# Mutations in a minibinder against a putative pre-16S rRNA nuclease

The binder covered two neighbouring surfaces of its target, a putative pre-16S rRNA nuclease from Calditrichota: a largely hydrophobic loop leading into a strand, and a helical face of mixed polar and nonpolar character. Nothing was measured, and all structures and effects on binding are a model's predictions.

Target sequence: MTHIILALDIGHVRIGVAVSDALGMLAHPVTTLKARPDGSVPLEQLQKLIDEKGATRLVVGLPLTLKGEKSRQTVNVEKQIEYLKKHLNIPVETMDERLSTRLAGEQLRAAGKKASQNRHIIDQMAAVNILQLYLDKQQMKRRIS

Starting binder: DELEEIIRYLRRQFASLVEYFAKAFKEIGPDDKDAGEYLRATFRYREERYRERYEELEREAEQ

Backbone model:
Amino acid sequence: MTHIILALDIGHVRIGVAVSDALGMLAHPVTTLKARPDGSVPLEQLQKLIDEKGATRLVVGLPLTLKGEKSRQTVNVEKQIEYLKKHLNIPVETMDERLSTRLAGEQLRAAGKKASQNRHIIDQMAAVNILQLYLDKQQMKRRIS
Amino acid sequence: DELEEIIRYLRRQFASLVEYFAKAFKEIGPDDKDAGEYLRATFRYREERYRERYEELEREAEQ
């Protein structure tokens, strides 16, 4: 039986959400959640999505600078990951966002998030890219074993 | 057989992505160039993954 996987792109205002198909081949955009006023992930809304999609794993993008340094956003995301691990009953894993945006261009993503009136779409695409990289990595492991 | 069913499933999944991206391109519009370029790059990556998996499954079915 395959596992359905959700992925998050956590921002301080908006959180992009993506989901895998049942066979783990392609990532699909789902929605954009609004962070709580304190910047935390809205756990009740996330749990509803987990239940509705039948997700068995959560993947969270970890935003490092291009040089691999932790930023204030990195620290916030790490805090949210710890929060999610404490409150969710499914595994929570991370993906380095630099790897997921290599083909899509981190500069294009950042410029779109700053200037765009369509930030919710950009956030969903970021989550899709994170999840697709994760799925590709899992697919490669299956062929090797 | 099972491989043919998986290939059909993959086609349906990609068709669903095409529909989403077409709507997203219309919603963004032509004036938001940075969002448009990001969306195009993201779709291109999805298309590459689809094609690669499709070709892998086709090779396996020929064996």

The first helix of the 63-residue binder ran from target L23, M25 and L26 to target I121. In the connecting loop, binder D32 hydrogen-bonded to target S116 and N118, and the second helix returned along target I122, M125, N129, Q132 and D136. Each mutant was made from, and compared with, the template, meaning the best design up to that point.

## R46P

R46P was predicted to be tolerated, but brought no gain and was not kept. Arginine in the second helix had packed against target V128 and hydrogen-bonded to N129 and Q132, whereas proline only grazed target L26 and Q132. Those hydrogen bonds therefore appeared dispensable.

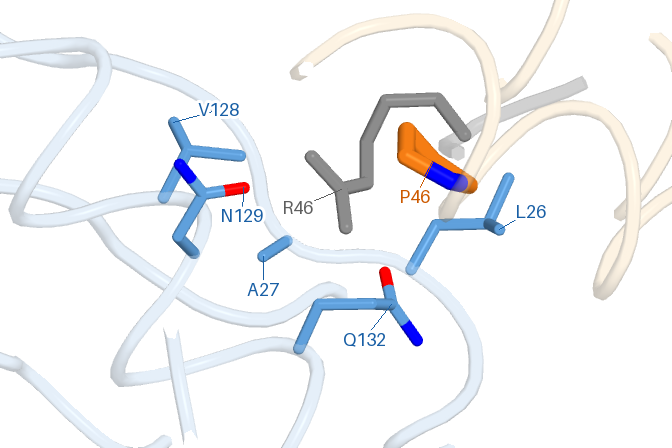
R46P is shown near target V128, N129 and Q132, with the old side chain gray, the new one orange and target residues blue. Here and below, any dashes link polar atoms that lie close in one sampled model; the discussion ignores those that don't recur across predictions.

## A35E+A41R

A35E+A41R was predicted to be severely damaging, and the binder could not be placed reliably. Binder A35 had rested on target I122, while binder A41 had no stable contact. A larger, charged residue may fit poorly against isoleucine, although neither mutation was tested alone.

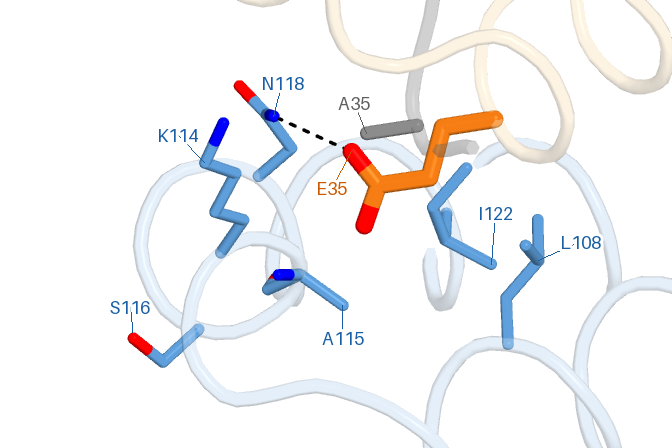
A35E is shown near target L108, S116, N118 and I122.

## L10G+R53Y

L10G+R53Y was predicted to weaken binding. Glycine gave up leucine's packing against target M25 and L26, and tyrosine exchanged a salt bridge to target D136 for contact with Q139 while staying against M25. Lost hydrophobic packing and glycine's low helix propensity were plausible causes.

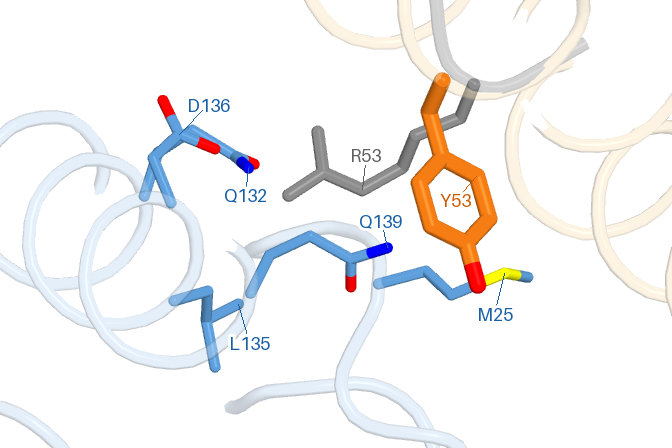
R53Y is shown with target M25, D136 and Q139.

## D32N

D32N was predicted to destabilize the complex greatly. The loop aspartate had hydrogen-bonded to target S116 and N118, and with asparagine no dependable binding mode emerged. Because the two side chains are similar in size, the charged carboxylate itself probably mattered.

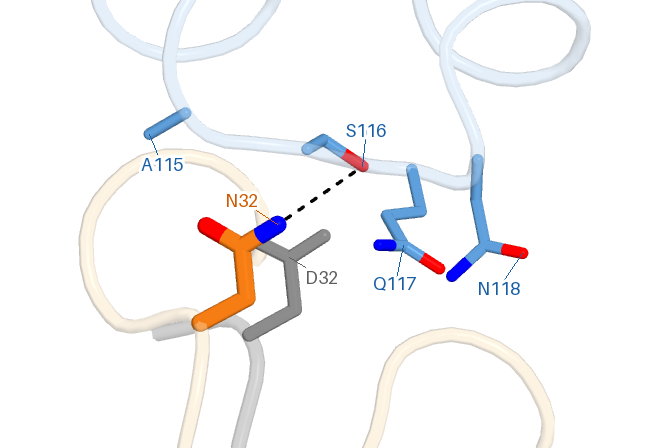
D32N is shown beside target S116, Q117 and N118.

## I28S+E56D

I28S+E56D was predicted to weaken binding sharply, leaving the binder's placement uncertain. Binder I28, ending the first helix, had lain against target N118 and I121, whereas binder E56 only brushed target R143. Losing the hydrophobic isoleucine was thus the likelier cause.

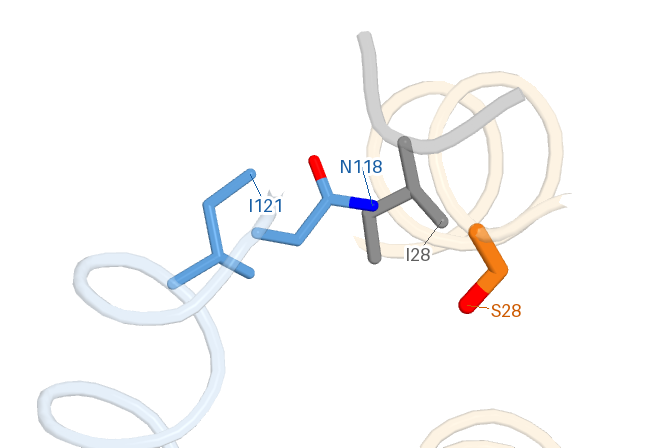
I28S is shown with target N118 and I121.

## S16Y+R49Y

S16Y+R49Y was predicted to be damaging. Binder position 16 remained marginal to target H28. Binder Y49 replaced the salt bridge to target D136 with hydrogen bonds to D136 and the M25 backbone. Meanwhile, the first helix lost some packing against target L23, L26 and H28, and binder R53 sat near the like-charged target R143, which may have outweighed the new bonds.

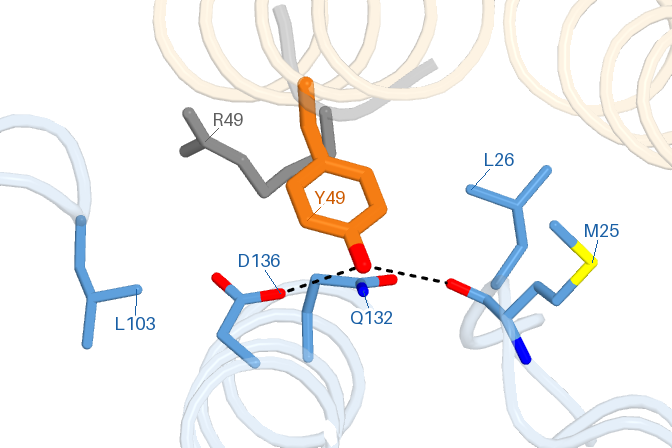
R49Y is shown among target M25, L26, Q132 and D136.

## Y45N

Y45N was predicted to strengthen binding and became the template. Tyrosine in the second helix had packed against target Q132 and hydrogen-bonded to D136, while asparagine scarcely reached the target. Elsewhere, binder Y9 gained contact with target M25, binder Y38 with target L108, and binder R46 with the backbone of target A27, although binder T42 and R46 lost hydrogen bonds to target N129. The smaller residue may have let the helices settle more favorably.

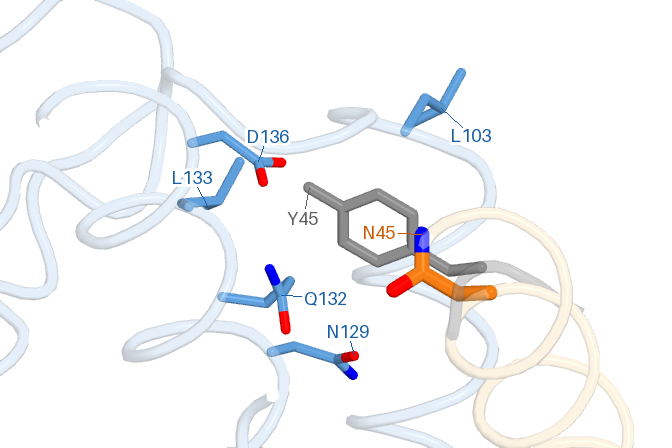
Y45N is shown near target N129, Q132 and D136.

## Y9L+Y38I

Y9L+Y38I was predicted to be highly damaging. Binder Y9 had contacted target D21, L23 and M25 and hydrogen-bonded to the A22 backbone, but leucine made no lasting contact. Binder I38 kept target L108 and M125 and added Q107, but lost R109, I122 and the N129 hydrogen bond. Binder L10 also left the target loop, suggesting that one or both aromatic rings helped seat the binder.

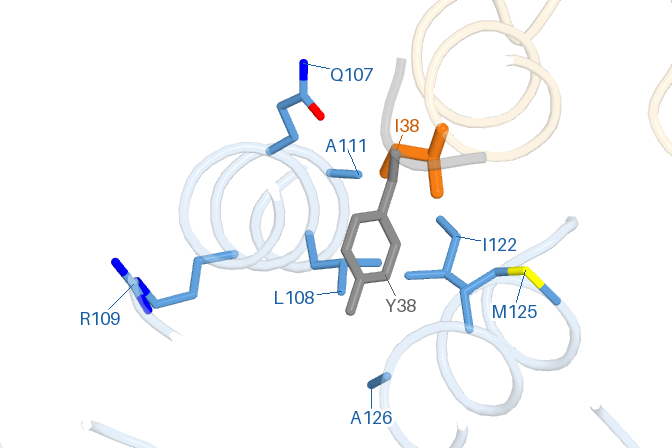
Y38I is shown with target Q107, L108, I122 and M125.

## L17F+R49Y

L17F+R49Y was predicted to destabilize the complex severely, and no reliable arrangement was found. Binder L17 had fitted against target L26 and H28, and binder R49 had paired with target D136. Either new ring might have crowded the region around target L26.

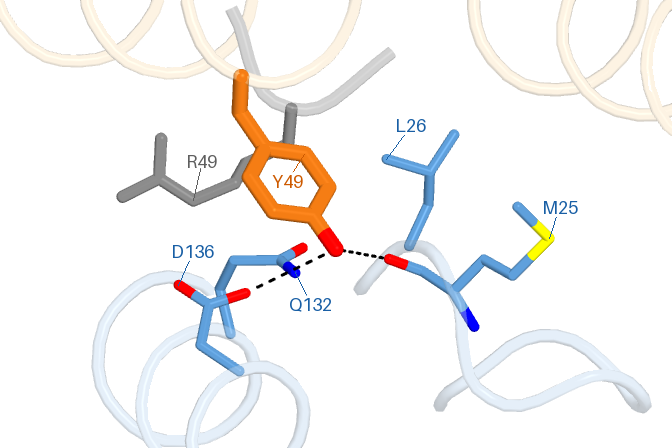
R49Y is shown beside target M25, L26, Q132 and D136.

## D32I+A41R

D32I+A41R was predicted to weaken binding greatly, with no well-defined complex. Isoleucine's side chain could not reproduce aspartate's hydrogen bonds to target S116, N118 and the Q117 backbone, while binder A41 had only skimmed target L108. The result agreed with D32N, though a cost from A41R remained possible.

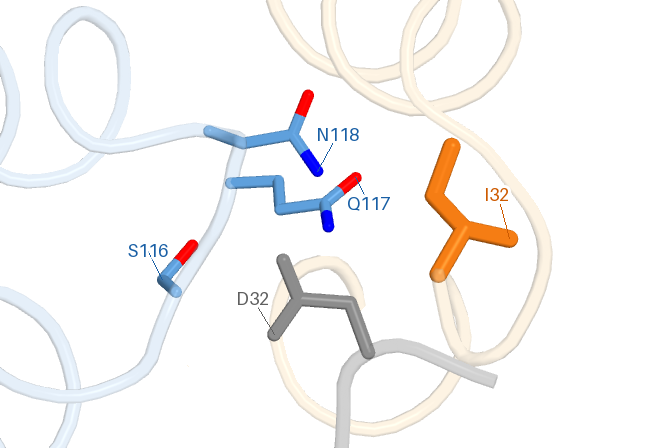
D32I, laid onto the template's pose, is shown with target S116, Q117 and N118.

## A35L+Y50G

A35L+Y50G was predicted to be very damaging, and the binder's position was unresolved. Leucine may have been too large for alanine's place against target I122, as glutamate may have been earlier. Binder Y50 had hardly touched target L26, but glycine there could have loosened the second helix.

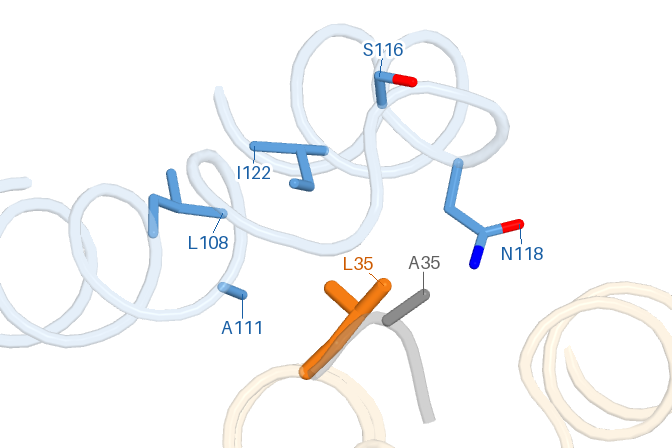
A35L is shown near target L108, A111 and I122.

## Y38F

Y38F was predicted to leave binding essentially unchanged, so the template stood. Phenylalanine lost the hydrogen bond to target N129 and traded R109 for G105, yet still packed against target L108, I122 and M125. The ring seemed more important than its hydroxyl.

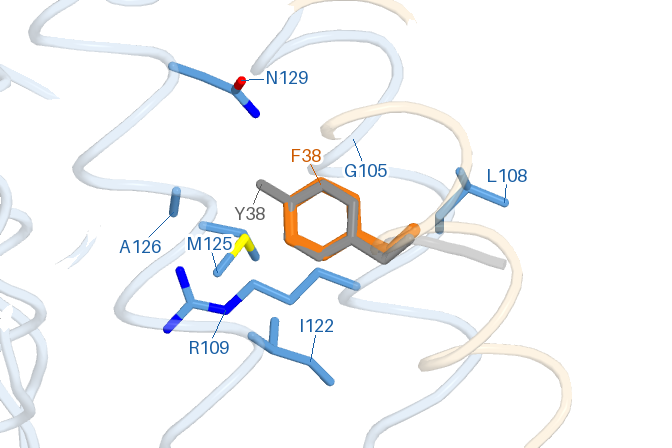
Y38F is shown among target L108, I122, M125 and N129.

## R49T

R49T was predicted to be tolerated and was not adopted. Threonine kept contact with target Q132 and reached L26, but lost the salt bridge to target D136. That charge pair apparently contributed little, or the new packing offset its loss.

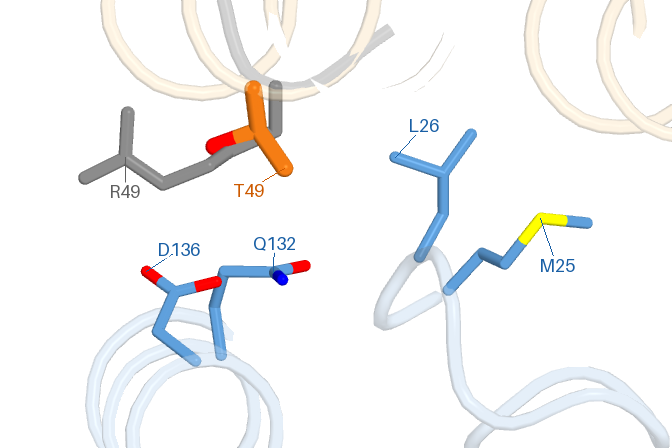
R49T is shown with target L26, Q132 and D136.

## R46M+R53Y

R46M+R53Y was predicted to stabilize the complex, and both mutations joined Y45N in the template. Methionine replaced arginine's hydrogen bonds to target A27 and Q132 with packing across target L26, A27, V128 and Q132, a mostly nonpolar patch that plausibly suited a flexible hydrophobic chain. Binder Y53 lay against target M25 and Q139, forgoing the D136 salt bridge. Binder A24 and T42 regained contacts with target I121 and N129, respectively. Neither mutation could be credited alone.

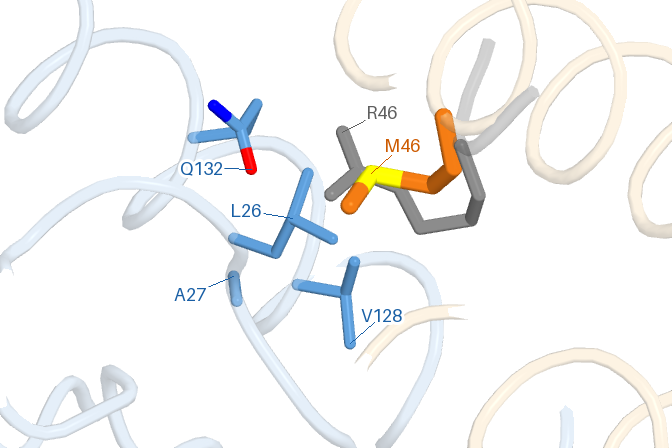
R46M is shown with target L26, A27, V128 and Q132.

## Y38F on the Y45N+R46M+R53Y template

On this template, Y38F was predicted to be neutral and was not retained. Phenylalanine lost target L108, R109 and the N129 hydrogen bond, but held I122 and M125 and added A126. Packing against target I122 and M125, shared by both Y38F mutants, was probably the ring's main contribution.

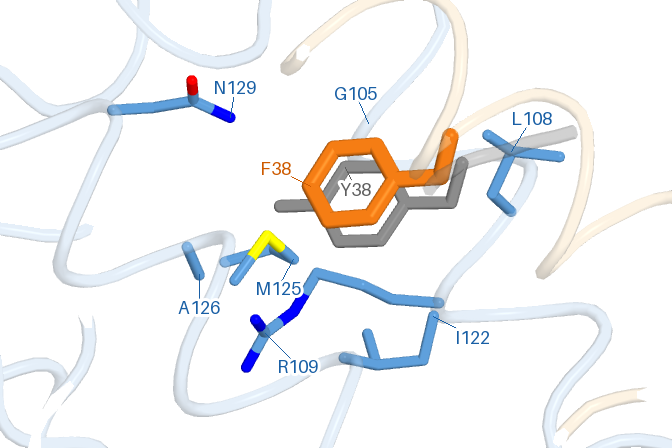
Y38F is shown near target I122, M125, A126 and N129.

## M46I

M46I was predicted to be tolerated, and the template kept methionine. Isoleucine retained only target V128 from methionine's contacts. New packing of binder T42 against target N129 and binder Y50 against target L26 may have compensated.

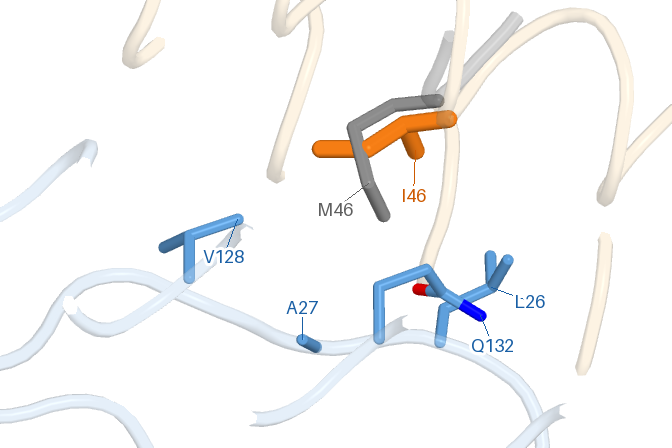
M46I is shown beside target L26, A27, V128 and Q132.

## E27T+M46Y

E27T+M46Y was predicted to weaken binding greatly. Threonine, in the first helix, stayed against target I121 but lost glutamate's hydrogen bond to H120. Tyrosine packed against target L26 and V128 and hydrogen-bonded to the A27 backbone, but left Q132. The lost bond or the bulkier ring could have been responsible, but the contacts did not explain so large an effect.

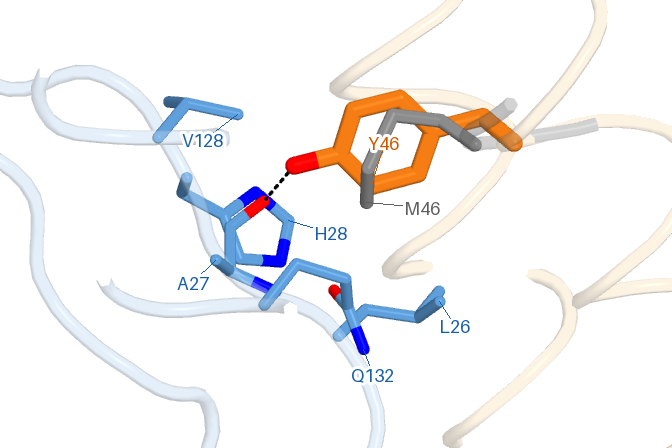
M46Y is shown with target L26, A27, V128 and Q132.

## Y45N+R46M+R53Y and what the target favored

The best design carried Y45N+R46M+R53Y, a combination predicted to be highly advantageous relative to the start.

Final binder: DELEEIIRYLRRQFASLVEYFAKAFKEIGPDDKDAGEYLRATFRNMEERYREYYEELEREAEQ

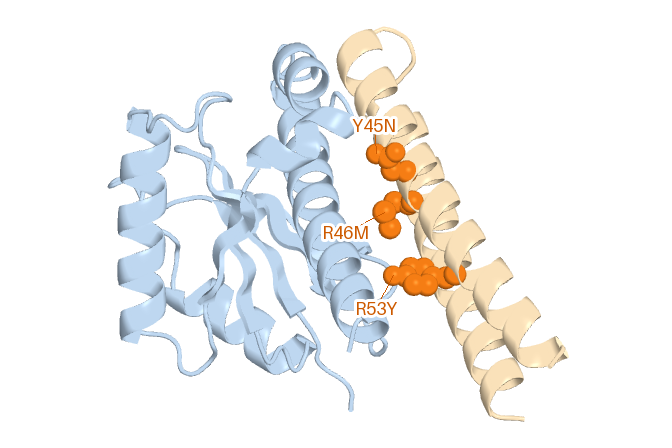
The final complex is shown with the target pale blue, the binder pale orange and the side chains of Y45N+R46M+R53Y as orange spheres.

The predictions favored aspartate at binder position 32, facing target N118, and an aromatic ring at binder position 38 over target I122 and M125. Less directly, paired mutations supported keeping binder Y9, L10 and L17 on the target's loop and strand, binder E27 and I28 beside target H120 and I121, and a small residue at binder position 35.

Along the second helix, the predictions preferred asparagine to tyrosine at 45, and methionine at 46 together with tyrosine at 53. Arginine was dispensable at 46 and 49. The clearest change to avoid was loss of the binder's D32 carboxylate. Glycine at 10 or 50, arginine at 41 and tyrosine at 46 or 49 were also suspect, though each appeared only alongside another mutation.